Student: Which surface of the target does this minibinder cover?

Tutor: A helix and a neighbouring stretch of strands and loops on UPF0102 protein EDC63_11773, from Pseudomonadota. All structures and outcomes here are computed predictions, not measurements.

Student: The target is: MKTTGDQAELLAASYLQKQGLNLLEKNYRCRYGEIDLILRDQKTLVFAEVRLRRNLNFGGAASSITPQKQTRLILTAQHFLGSQHNPPPCRFDVVLLNELSLTNIEWIKNAFGQ

The starting binder is: MSEEDEDLYFARQYIEAFLKIIRREKGKKGGKEELWKLIIEFFENEIEDAEEEAKEGDEFYRDMAEMFRRILKLLKEKRKKR

Does valine in place of the binder's Ala17 give the target a stronger partner?

Tutor: Yes, a stronger predicted partner. On helix 1, alanine meets only target Leu75, while valine also reaches Thr71 and Ile74, probably filling a nonpolar gap. This becomes the baseline, the design that replacements are made in and compared with.

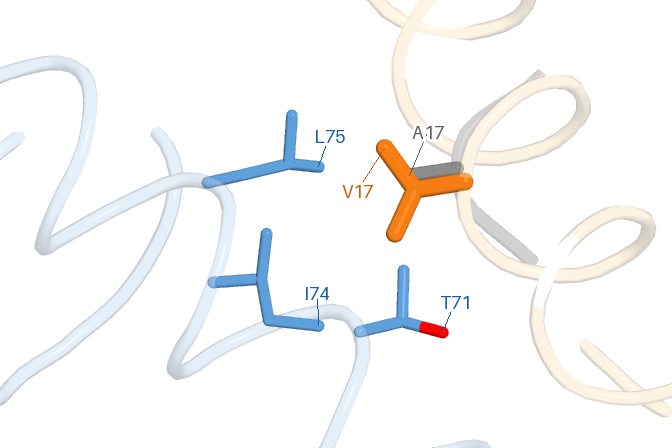
Valine (orange) in place of Ala17 (gray), beside target Thr71, Ile74 and Leu75 (blue). Each close-up shows one of several predicted models, with close polar atoms joined by dashes; the description keeps to bonds found in a majority of the models.

Student: Do glutamine in place of Asn45 and leucine in place of Phe60 strengthen binding?

Tutor: No, predicted binding stays about the same, so the baseline stands. On helix 2, glutamine keeps the contact with target Gln68. On helix 3, leucine keeps target Arg29 and Gly33 and adds Arg31. Contacts gained and lost elsewhere may cancel.

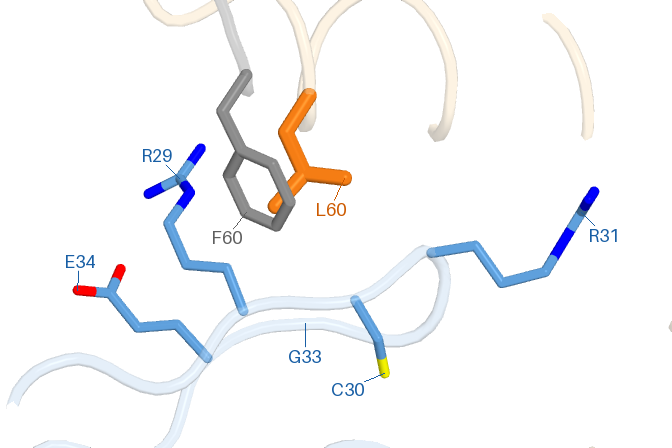
Leucine in place of Phe60, near target Arg29, Arg31 and Gly33.

Student: Say whether glutamate in place of Phe10 raises binding.

Tutor: It doesn't; it lowers predicted binding. The helix 1 ring rests against target Arg31 and Tyr32. Glutamate forms a salt bridge and a hydrogen bond with them, but binder Glu6 loses its own bridge to that arginine. Nonpolar packing apparently serves better.

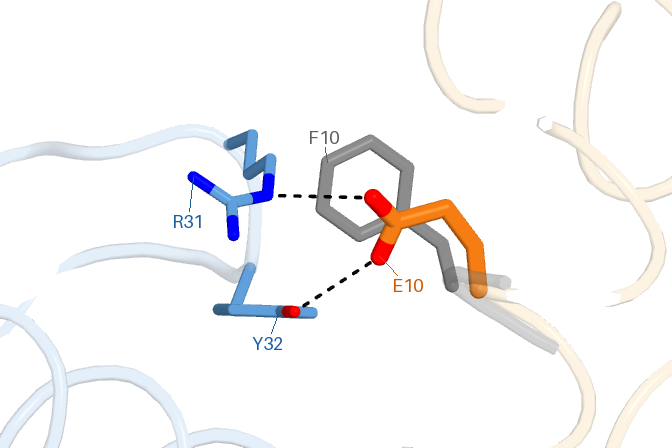
Glutamate in place of Phe10, beside target Arg31 and Tyr32.

Student: Could you check whether tyrosine in place of Val17, with histidine in place of Phe18, makes a stronger partner?

Tutor: No, a far weaker one in the prediction. Tyrosine keeps target Ile74 but loses Thr71 and Leu75, perhaps through bulk. Histidine keeps target Pro67 and adds Gln68 and Thr71, while helix 1 loses some contacts with target Arg31 and Tyr32. Either replacement could be responsible.

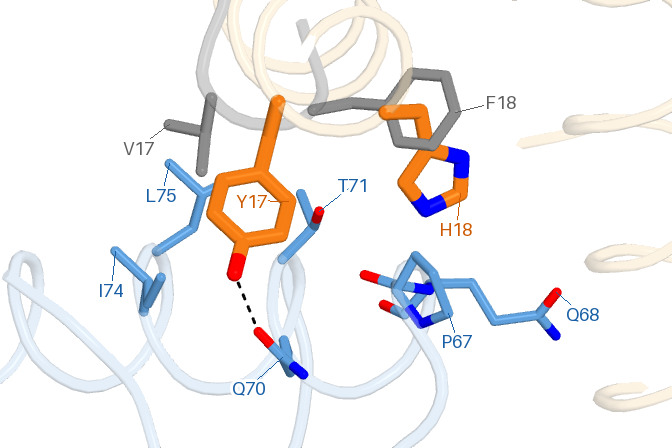
Tyrosine and histidine in place of Val17 and Phe18, near target Pro67, Thr71 and Ile74.

Student: Do alanine in place of Glu46 and glutamate in place of Arg70 strengthen binding?

Tutor: No, modelled binding gets much weaker. Alanine removes helix 2's salt bridge to target Arg72 and only grazes Gln68. On helix 3, arginine lies near the like-charged target Arg31, while glutamate makes no lasting contact. The lost bridge is a plausible cause, though this trial doesn't isolate it.

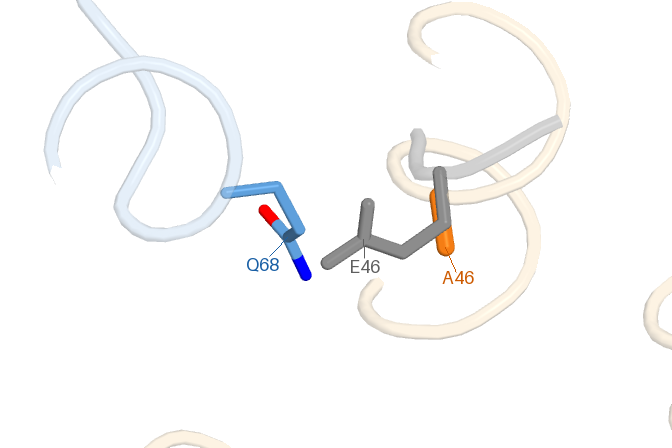
Alanine in place of Glu46 near target Gln68, with the old binder laid onto the new pose.

Student: Say whether isoleucine in place of Phe10, with tyrosine in place of Phe60, raises binding.

Tutor: It does, by prediction, and both join the baseline. Isoleucine preserves the packing against target Arg31 and Tyr32. Tyrosine still lies against target Arg29 and Gly33, and adds hydrogen bonds to the backbone of Cys30 and Gly33, as a hydroxyl can. Neither replacement can be credited alone.

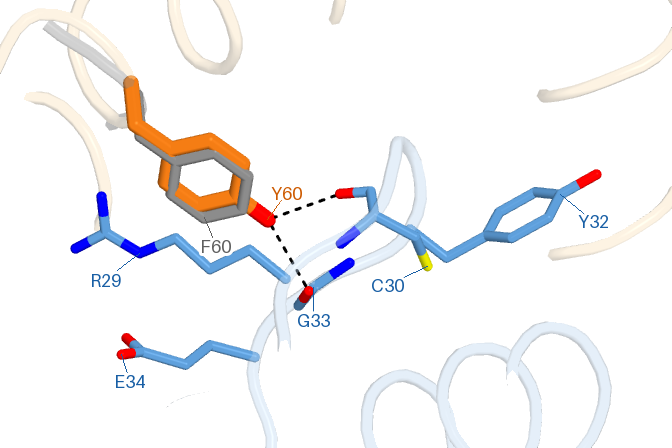
Tyrosine in place of Phe60, beside target Arg29, Cys30 and Gly33.

Student: Would proline in place of Tyr14 and leucine in place of Asn45 give a stronger partner?

Tutor: No, a far weaker predicted one. In the baseline, Tyr14 meets target Tyr32 and Leu75, and Asn45 brushes target Gln68. The variant cannot be placed reliably, so its contacts are unknown. Proline may disrupt helix 1, but leucine's share is unresolved.

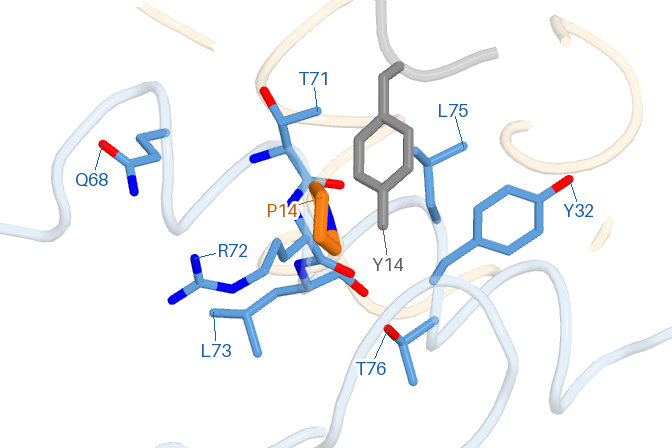
Proline in place of Tyr14, laid onto the earlier pose near target Tyr32 and Leu75.

Student: Does glutamate in place of Arg23 strengthen binding?

Tutor: No, computed binding hardly moves. Neither side chain at this helix 1 position holds on to the target, which probably makes the charge reversal unimportant.

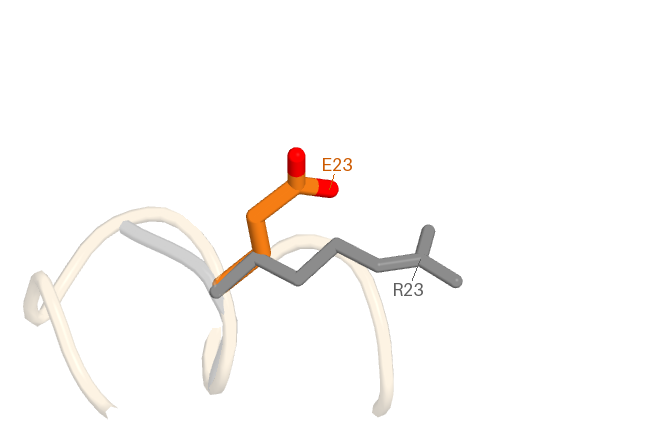
Glutamate in place of Arg23, with no target residue close enough to draw.

Student: Say whether lysine in place of Glu25, with leucine in place of Phe68, raises binding.

Tutor: It doesn't; predicted binding is flat. On helix 1, lysine gives up a hydrogen bond to target Gln70 and just skims Pro67. Binder position 68, on helix 3, has no lasting target contact either way, and shifts elsewhere bring no net gain.

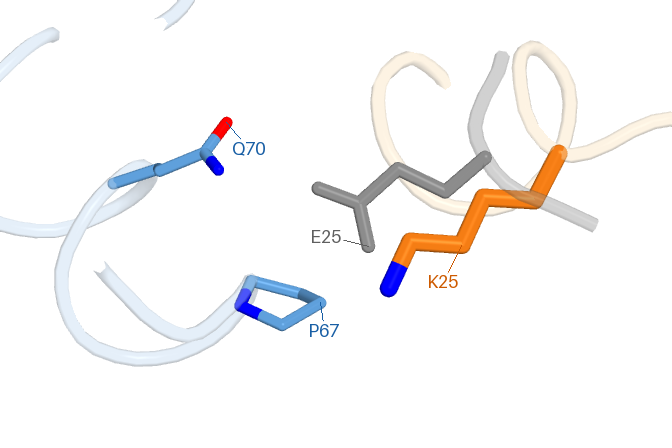
Lysine in place of Glu25, near target Pro67 and Gln70.

Student: Could you check whether phenylalanine in place of Tyr14 makes a stronger partner than the baseline?

Tutor: No, an equivalent one is predicted. The hydrogen bond to target Tyr32's backbone goes, but the ring still sits against Tyr32 and Leu75. That suggests the hydroxyl is dispensable here.

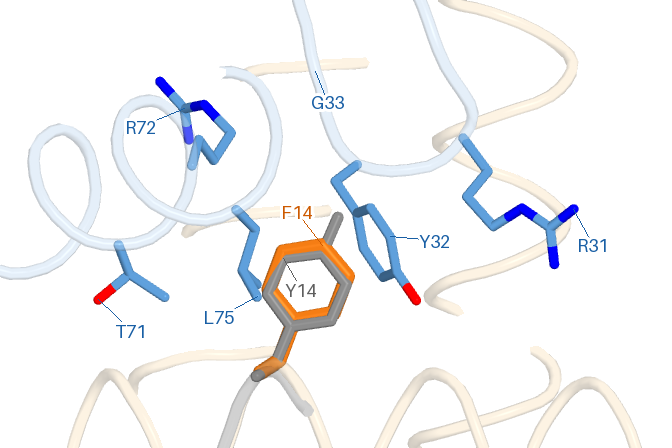
Phenylalanine in place of Tyr14, beside target Tyr32 and Leu75.

Student: Does leucine in place of Gly30 strengthen binding?

Tutor: No, expected binding stays about level. This loop position doesn't engage the target with either residue. Binder Ile21 loses touch with target Ile74, at no evident cost.

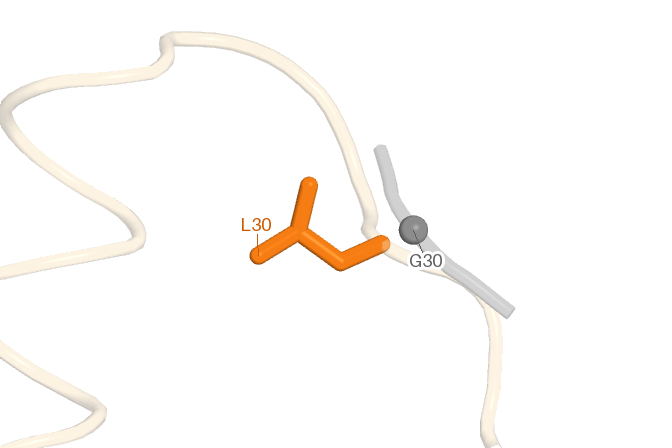
Leucine in place of Gly30, with no target residue close enough to draw.

Student: Say whether phenylalanine in place of Tyr61 raises binding.

Tutor: It doesn't; modelled binding is flat. Without its hydroxyl, this helix 3 ring loses a hydrogen bond to target Glu34 and only brushes it and Arg29. The bond seems to add little.

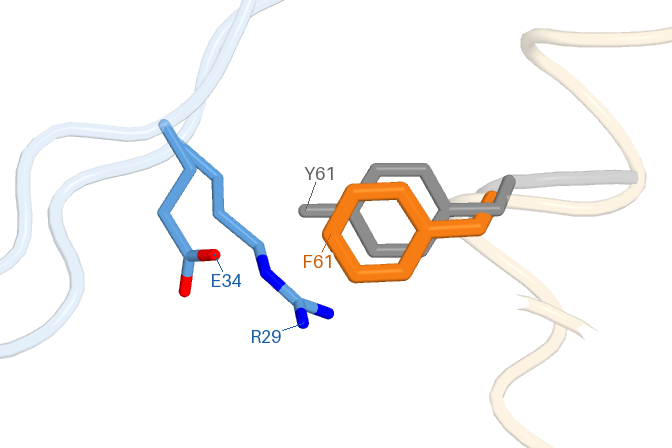
Phenylalanine in place of Tyr61, near target Arg29 and Glu34.

Student: Would glutamine in place of Glu3 and lysine in place of Glu53 give a stronger partner?

Tutor: No, a comparable one, by prediction. Neither glutamate has a stable target contact, nor does the glutamine on helix 1. On helix 2, lysine brings positive charge near target Lys69 and Arg72, without an apparent penalty.

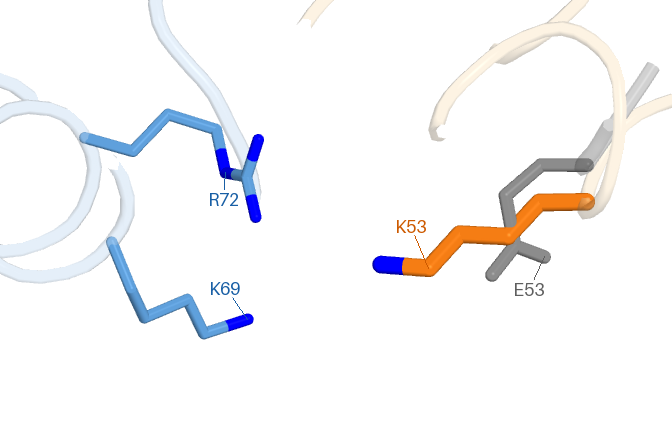
Lysine in place of Glu53, near target Lys69 and Arg72.

Student: Does arginine in place of Glu4 strengthen binding?

Tutor: No, predicted binding is much the same. Here at the start of helix 1, neither charge finds a regular partner on the target.

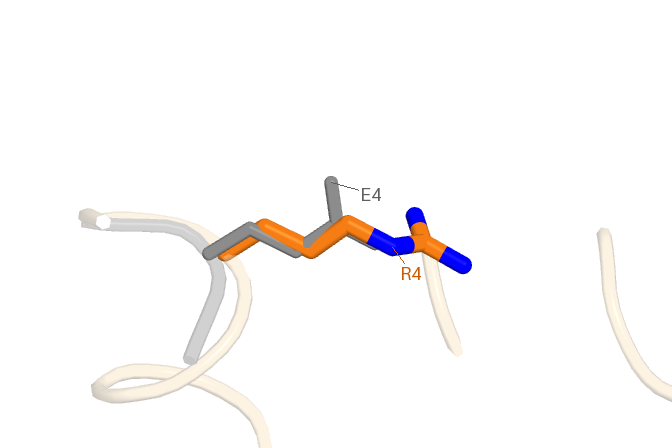
Arginine in place of Glu4, with no target residue close enough to draw.

Student: Say whether lysine in place of Glu25 raises binding on its own.

Tutor: It doesn't; computed binding is flat. The hydrogen bond to target Gln70 gives way to glancing contact with Pro67 and Gln70, so that bond looks optional.

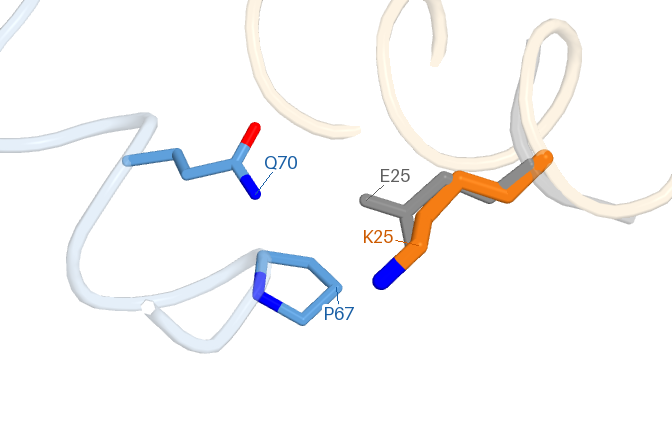
Lysine in place of Glu25, beside target Pro67 and Gln70.

Student: Could lysine in place of Glu25, together with phenylalanine in place of Tyr61, make a stronger partner?

Tutor: No, an equivalent predicted one. The hydrogen bonds to target Gln70 and Glu34 both fade to light touches, suggesting that neither was merely covering for the other's loss.

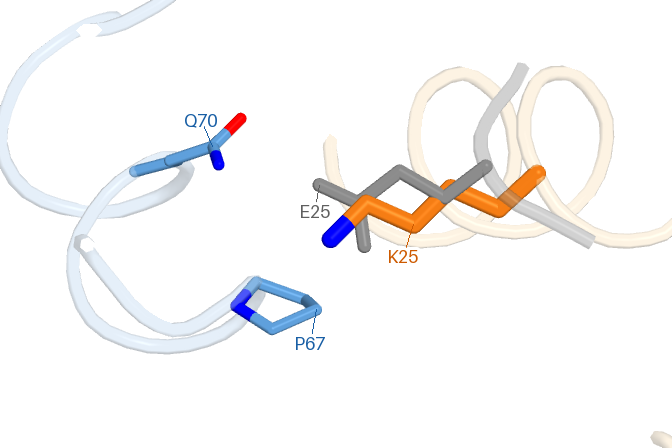
Lysine in place of Glu25, with target Pro67 and Gln70.

Student: Which design comes out best overall?

Tutor: The one carrying Ile10, Val17 and Tyr60, predicted to bind better than the start: MSEEDEDLYIARQYIEVFLKIIRREKGKKGGKEELWKLIIEFFENEIEDAEEEAKEGDEYYRDMAEMFRRILKLLKEKRKKR

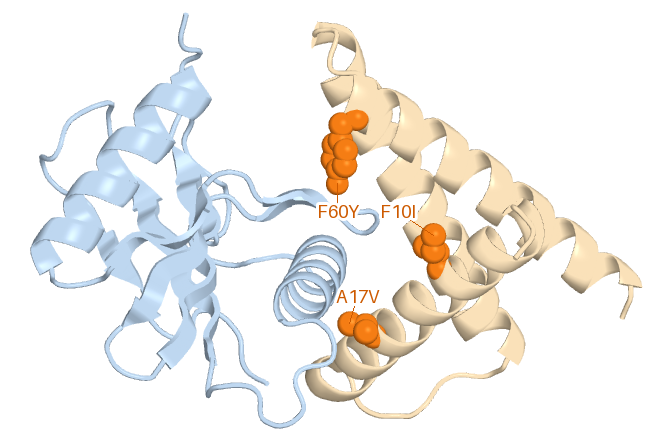
The final complex, with the target pale blue, the binder pale orange and changed side chains as orange spheres.

Student: What does this target want from a binder?

Tutor: The predictions favor a nonpolar face on helix 1: compact valine at 17 against target Thr71, Ile74 and Leu75, a hydrophobic residue at 10 against target Arg31 and Tyr32, and an aromatic ring at 14. Binder Phe18, Ile21 and Ile22 cover target Pro67.

They also favor keeping acidic Glu46 opposite target Arg72, and tyrosine at 60 bonding to the target backbone, though both lessons come from paired replacements. Hydrogen bonds from binder positions 14, 25 and 61 appear optional, and changes away from the interface offer little. The predictions argue against glutamate at 10 and, with blame less certain, against proline at 14, alanine at 46, and tyrosine at 17 combined with histidine at 18.